Researcher: How does a nanobody grip a mostly helical patch that mixes small side chains and nonpolar surface with charged groups? The site is on a Dabb family protein from Nitriliruptor.

Target: MIRHLVFFTARDPADLPTMRATFATLAAIPGVRGFEVGVNTRSDERTDDEPDLVVHAVLDDADALAAYKAHPIYQRSIAVVRPLRELRVAVDYEVDAPAPPPPTPPPPAS

Starting nanobody: EVQLVESGGGVVQPGGSLRLSCVASRISFSLDLMAWYRQTPGNQRDWLATIIYIDFTAYADSVKGRFTVSRDNAKNTVYLQMNSLRPEDTALYYCRDSIHKYWGQGTLVTVSS

Predicted structure:
Amino acid sequence: MIRHLVFFTARDPADLPTMRATFATLAAIPGVRGFEVGVNTRSDERTDDEPDLVVHAVLDDADALAAYKAHPIYQRSIAVVRPLRELRVAVDYEVDAPAPPPPTPPPPAS
Amino acid sequence: EVQLVESGGGVVQPGGSLRLSCVASRISFSLDLMAWYRQTPGNQRDWLATIIYIDFTAYADSVKGRFTVSRDNAKNTVYLQMNSLRPEDTALYYCRDSIHKYWGQGTLVTVSS
Repeated sequence: MIRHLVFFTARDPADLPTMRATFATLAAIPGVRGFEVGVNTRSDERTDDEPDLVVHAVLDDADALAAYKAHPIYQRSIAVVRPLRELRVAVDYEVDAPAPPPPTPPPPAS
Repeated sequence: EVQLVESGGGVVQPGGSLRLSCVASRISFSLDLMAWYRQTPGNQRDWLATIIYIDFTAYADSVKGRFTVSRDNAKNTVYLQMNSLRPEDTALYYCRDSIHKYWGQGTLVTVSS
């Protein structure tokens, strides 16, 4: 499986909700196995290289990723976001199928 | 150069409804990104709703199910229909053209009693 991650900053912070809403439309693209738009909590104390948003998509393989990027929804979202964003950094990487959820730890002794 | 003019604000009782209008002086239809915000004194403007593309809409959790954004391209107007109004909805309401980065002057909504 492929993880497609794209990180953004907004030119004007007022536009962050519009950027999130635009990216949320990507979840409707066929072939997406998992999707989320995250807001950086800024829990890392380094601030000089932190993005505002991350868009995370899970695709089956490189062909699925290419189809995702070619989809009209994806192309339109790029055009919409381009005037709103300053930074855009993308990372694609391969992983095996997602691991099953970890077992629930036993409750503490009562 | 571009002007956004909000109207339709006023005083309404809790549970009431208002429809706000935002008329733009310049038209750009293919990529119009219009949004509504509100502001109380001493606070930042809070995002409420965005209309994206032709008819995709998104809402803040605080207004979802009560507010509806729509547009009429023939009138160069974006609307915010506000139902089930609450005292905490009292604020100055702004529209924004996100592509051109313009704000309107605001229209006051007061939900009292």

Modeller: It has to cover the nonpolar parts without leaving buried charges unpaired. Every structure and binding effect here is computed, not measured. Numbering runs sequentially along each chain, with no antibody scheme. Each mutant is compared with the reference, the best design so far, and swaps are always in the binder.

Researcher: Should Thr50→Arg, in CDR2, count as a gain in binding?

Modeller: No, it predicts a large loss. Thr50 packs against the target's Thr18 and hydrogen-bonds to it, while the mutant has no reliable pose. Arginine is probably too long for that close fit.

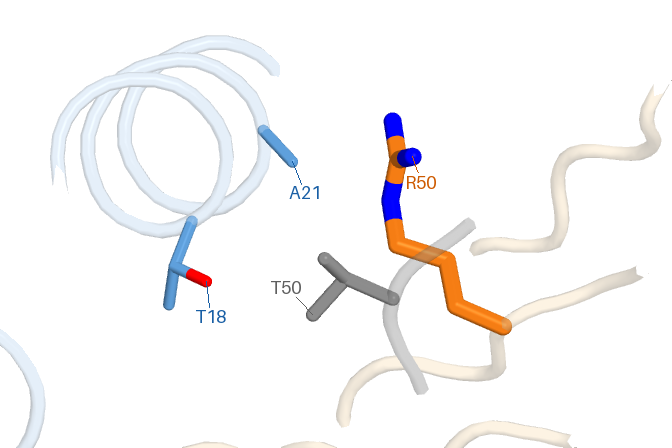
Thr50→Arg near target Thr18 and Ala21, with the old side chain gray, the new one orange and target residues blue. Only one of the repeated predictions is pictured each time, with dashes for its possible hydrogen bonds; the text counts only contacts that most of the models share.

Researcher: With Leu33→Glu in CDR1 as the only difference, would binding stay the same?

Modeller: No, it is predicted to fall sharply. Leu33 rests on the target's Val80, and with glutamate no convincing complex emerges. Burying a charge against valine is likely costly.

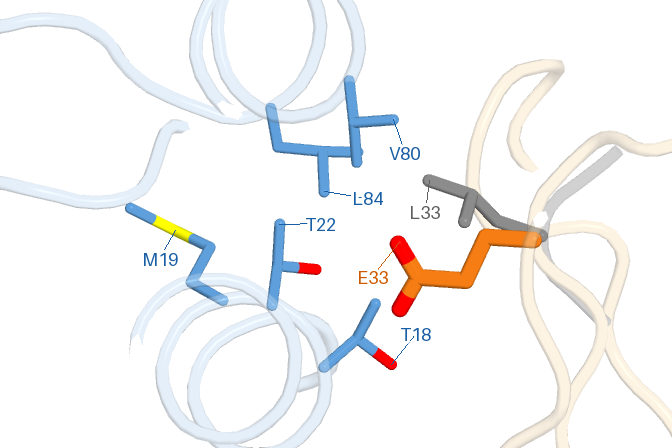
Leu33→Glu, laid onto the earlier pose, near target Thr18, Val80 and Leu84.

Researcher: Would Ser98→Asp in CDR3 hold the target more firmly?

Modeller: No, far less firmly in the model. Ser98 hydrogen-bonds to the target's Asp15. Aspartate would put two acids together, which may be why the mutant's placement is uncertain.

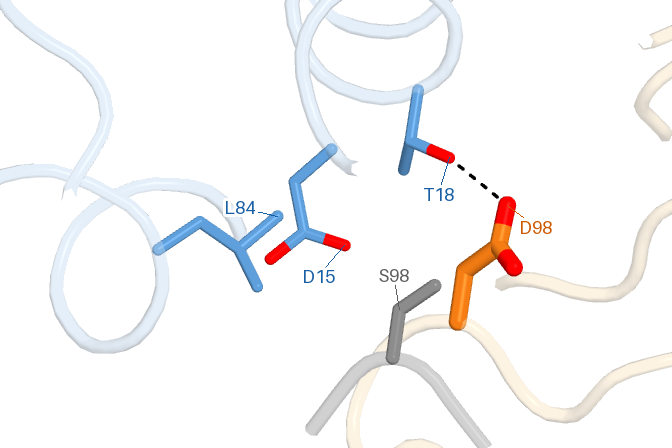
Ser98→Asp near target Asp15, Thr18 and Leu84.

Researcher: How would a binder carrying Ile52→Ser in CDR2 fare?

Modeller: Likely far worse than the reference. Ile52 lies against the target's Ala21 and Thr22, and the serine mutant has no dependable pose. Shrinking this side chain with nothing to compensate may loosen the fit.

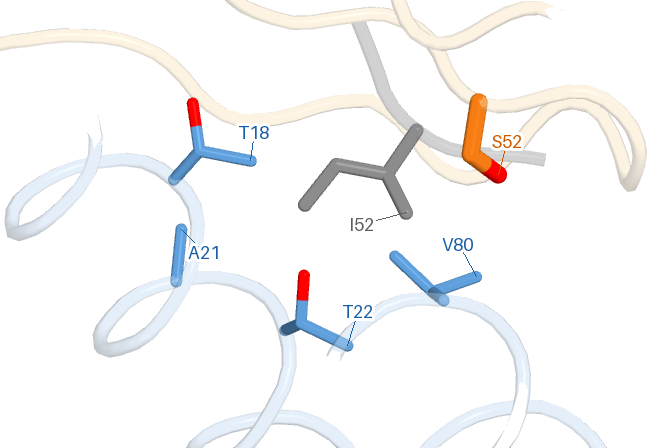
Ile52→Ser near target Ala21, Thr22 and Val80.

Researcher: Is Arg96→His, in CDR3, a gain?

Modeller: No, a large predicted loss. Arg96 forms salt bridges with the target's Asp12 and Asp15. Histidine, shorter and mostly uncharged, probably cannot replace them, and no trustworthy pose appears.

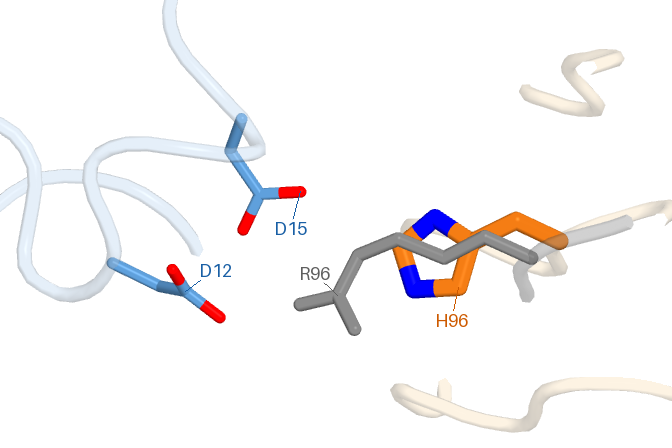
Arg96→His near target Asp12 and Asp15.

Researcher: Would Leu33→Arg alone leave binding unchanged?

Modeller: No, computed binding drops steeply. Leucine's contact with target Val80 gives way to an unresolved pose. Both charges fare badly here, suggesting a need for nonpolar packing.

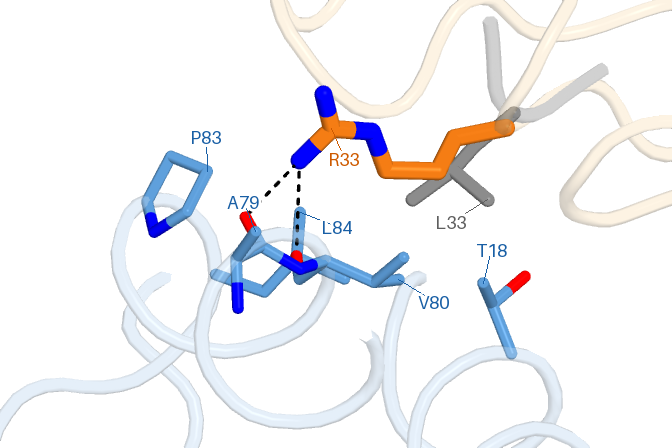
Leu33→Arg near target Val80, Pro83 and Leu84.

Researcher: Would Arg96→Tyr tighten the grip?

Modeller: No, the predicted grip is much weaker, with no clear pose. Tyrosine can donate a hydrogen bond, but lacks the positive charge that pairs with target Asp12 and Asp15.

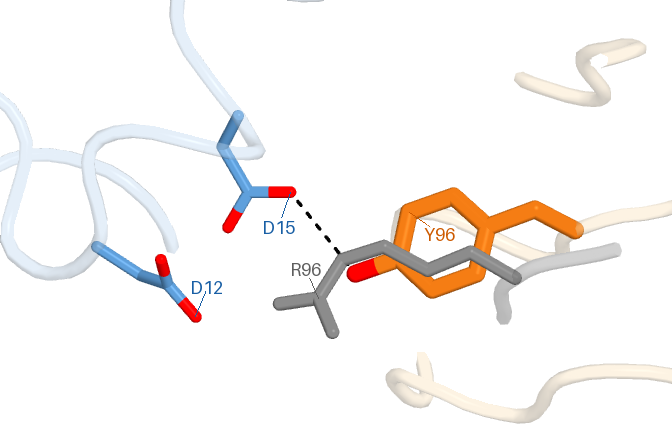
Arg96→Tyr near target Asp12 and Asp15.

Researcher: How would Tyr53→Phe in CDR2 compare?

Modeller: Likely on par with the reference, which stays. Either ring lies against the target's Arg76 and Val80, so the hydroxyl seems dispensable.

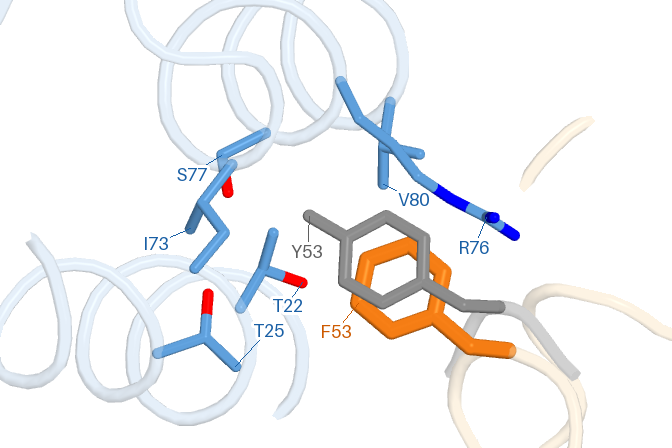
Tyr53→Phe near target Arg76 and Val80.

Researcher: Does Thr57→Ala in CDR2 gain binding?

Modeller: Yes, it is predicted to, and it becomes the reference. Neither residue touches the target consistently, so contacts don't explain the gain.

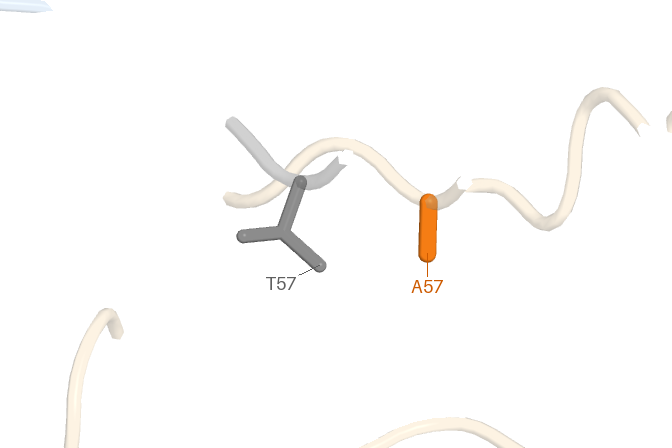
Thr57→Ala, with no target residue close enough to draw.

Researcher: If Lys101→Arg in CDR3 were the only further difference, would binding hold steady?

Modeller: No, predicted binding rises, and this swap is kept too. Lys101 has a salt bridge to target Asp15, whereas Arg101 sits near the like charge of target Arg11, which looks unfavorable. Elsewhere, binder Asp55 gains a salt bridge to target Arg76, so the benefit may be indirect.

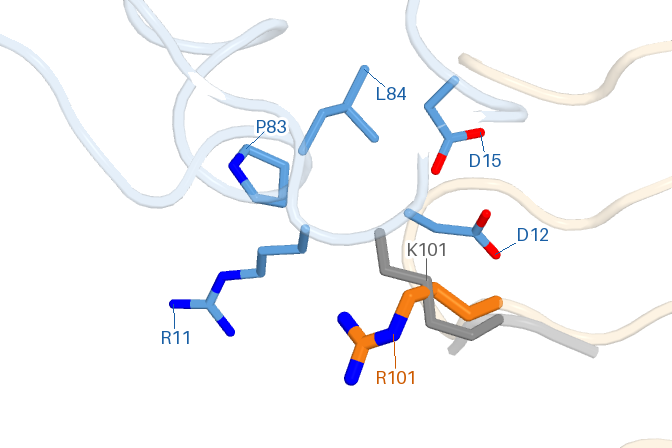
Lys101→Arg near target Arg11, Asp12 and Asp15.

Researcher: Would Tyr53→Gln hold on more firmly?

Modeller: No, about as firmly in the model, so the reference stays. Glutamine keeps tyrosine's contact with target Arg76 but not Val80. Binder Ile52 also leaves target Ala21 and Thr22, and the Asp55 bridge goes. Those contacts are apparently not essential.

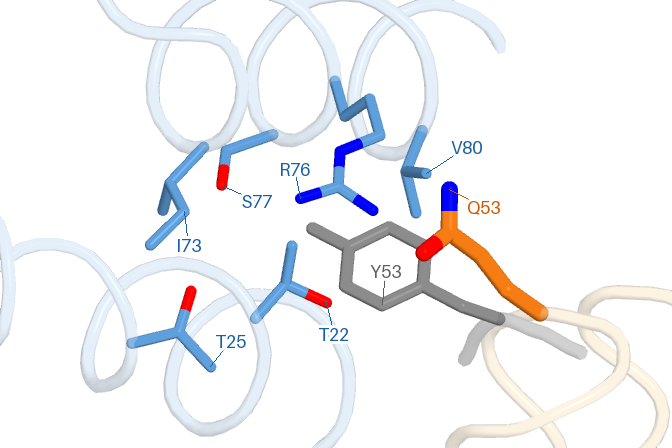
Tyr53→Gln near target Arg76 and Val80.

Researcher: How would Tyr53→Phe, Phe56→Tyr and Arg96→Tyr fare together?

Modeller: Likely far worse. The CDR2 rings keep their partners, 53 on target Arg76 and Val80, and 56 on target Thr25. Tyr96 trades the salt bridges for a hydrogen bond to target Asp15 and packing on Ala14. Binder Ser98 loses its bond to Asp15, while binder Leu33 and Tyr37 lose packing on target Leu84 and Ala14, respectively. Arg96→Tyr is the main suspect, given its result alone, though Phe56→Tyr is not isolated.

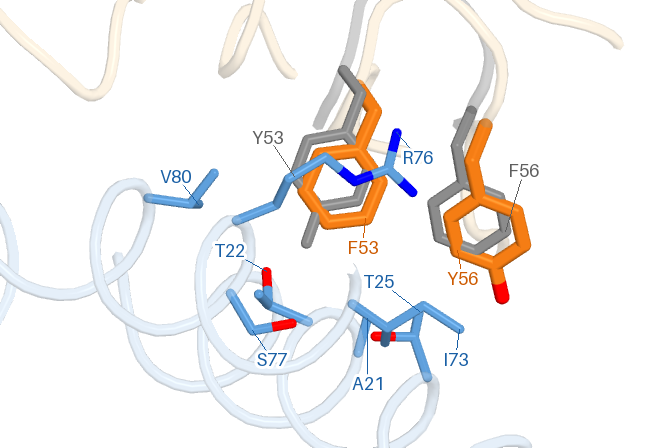
Tyr53→Phe and Phe56→Tyr near target Thr25, Arg76 and Val80.

Researcher: Should Arg101→Gly count as a gain?

Modeller: No, it is predicted to be neutral, and Arg101 stays. Glycine makes no lasting contact. The like-charge pairing with target Arg11 disappears, but so does binder Asp55's bridge to target Arg76. Those effects might cancel, and arginine itself seems unnecessary here.

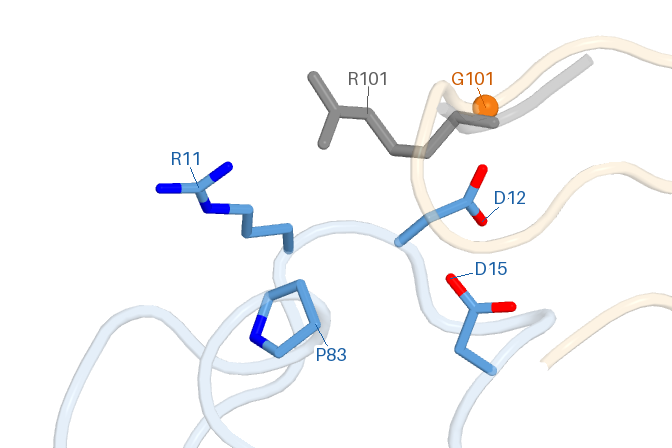
Arg101→Gly near target Arg11, Asp12 and Asp15.

Researcher: Would binding stay the same with just Ile52→Thr?

Modeller: No, a large decrease is predicted. In this reference Ile52 covers target Ala21, Thr22 and Val80, while threonine only grazes Thr22. Binder Leu33 gains contact with target Thr18, but Tyr37's packing on target Ala14 and the Asp55 bridge are lost. As with serine, uncompensated shrinkage may unsettle the wider interface.

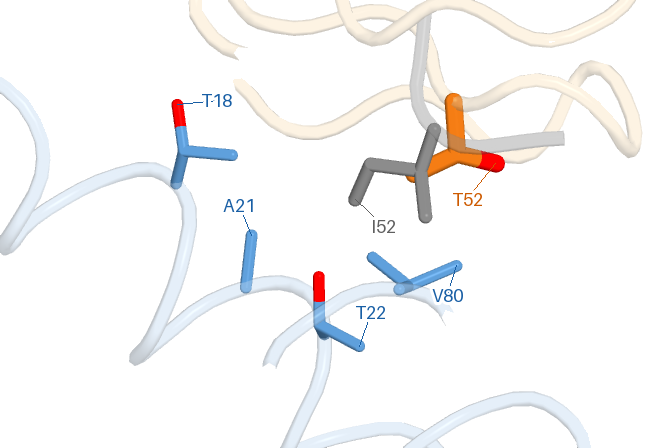
Ile52→Thr near target Ala21, Thr22 and Val80.

Researcher: Would Phe56→Tyr, Arg96→Tyr and Ser98→Ala together give a firmer hold?

Modeller: No, a far weaker one is predicted, in a different pose. Residue 56 moves from target Thr25 to Ala28 and Ile73. Tyr96 leaves the target's aspartates for Pro17 and Thr18, hydrogen-bonding to the latter. Ala98 lacks serine's bond to target Asp15, and instead packs against Thr18 and bonds to it through its own backbone. No swap can take sole blame, but losing the hold on the acidic patch plausibly lets the binder shift.

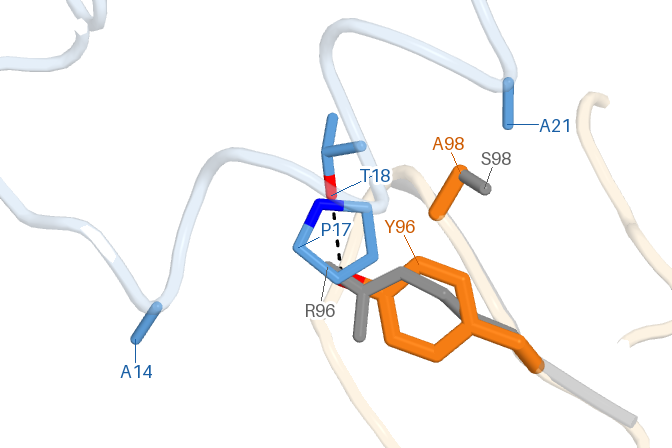
Arg96→Tyr and Ser98→Ala, with the old binder laid onto the new pose, near target Ala14, Pro17 and Thr18.

Researcher: How would Ile52→Asp, Ile54→Asn and Ala58→Val fare as a set?

Modeller: Likely better, and all three enter the reference. Asp52 gives up isoleucine's packing and only brushes target Arg76 and Val80. Residue 54 has no steady contact either way. Val58 packs against target Ala21, which alanine hardly reaches, and framework Trp47 gains packing on target Thr18 and Ala21, plus a hydrogen bond to Thr18. Binder Tyr53 loses its contacts, and the Asp55 bridge goes. The new packing may offset the smaller residue 52, but no swap is isolated.

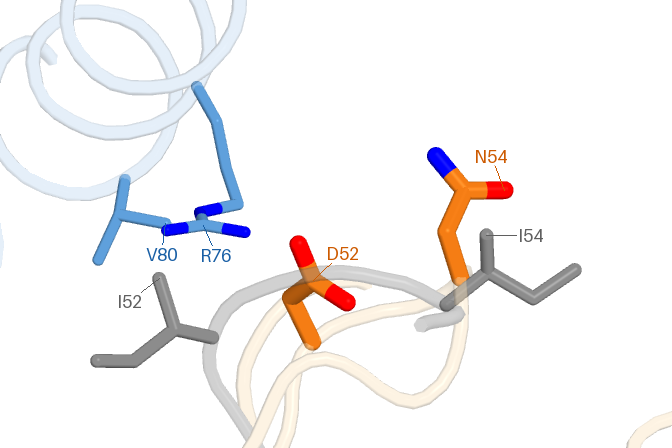
Ile52→Asp and Ile54→Asn, with the old binder laid onto the new pose, near target Arg76 and Val80.

Researcher: Is Val58→Leu a gain?

Modeller: No, predicted binding is about the same, so valine stays. Leucine keeps target Ala21 and also reaches Thr22, but binder Phe56 loses contact with target Thr25 and Val80, perhaps an even trade.

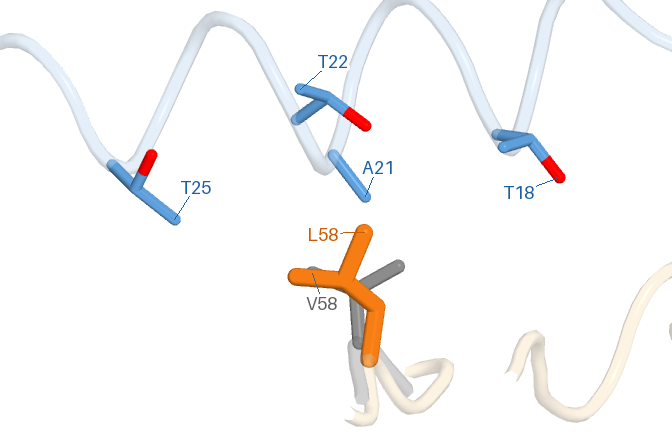
Val58→Leu near target Ala21, Thr22 and Thr25.

Researcher: Which design is best overall?

Modeller: The one carrying Ile52→Asp, Ile54→Asn, Thr57→Ala, Ala58→Val and Lys101→Arg. It is predicted to bind far better than the start, with a confidently modelled interface.

Final nanobody: EVQLVESGGGVVQPGGSLRLSCVASRISFSLDLMAWYRQTPGNQRDWLATIDYNDFAVYADSVKGRFTVSRDNAKNTVYLQMNSLRPEDTALYYCRDSIHRYWGQGTLVTVSS

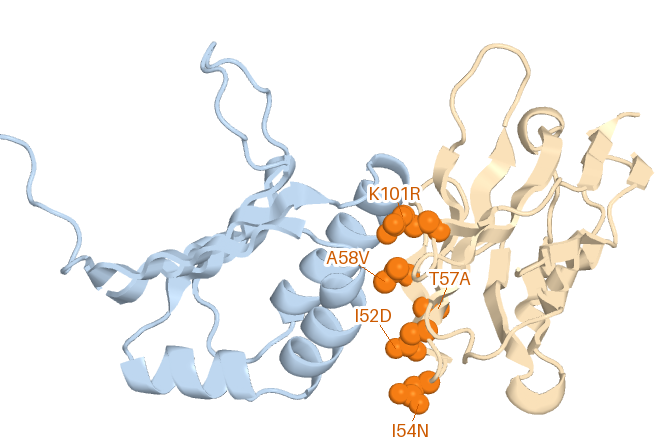
The final complex, with the target pale blue, the binder pale orange and side chains that differ from the start as orange spheres.

Researcher: What does this target want from a binder?

Modeller: At the target's Asp12 and Asp15, the predictions favor arginine at binder position 96, with a small hydrogen-bond donor, Ser98, beside Asp15. They favor compact Thr50 against target Thr18, and nonpolar Leu33 against target Val80 and Leu84.

Around that core, binder Phe56 covers target Thr22, Thr25, Arg76 and Val80, valine or leucine at 58 meets target Ala21, and Ile99 rests on target Pro83. The framework takes part too, with Trp47 on target Pro17, Thr18 and Ala21, and Tyr37 and Trp103 on target Ala14, though none of those three is varied. Positions 53 and 101 appear more tolerant.

The predictions argue against a charge at 33, arginine at 50, an acid at 98 and replacing Arg96. They also disfavor serine or threonine as lone swaps for Ile52, where aspartate is supported only alongside Asn54 and Val58.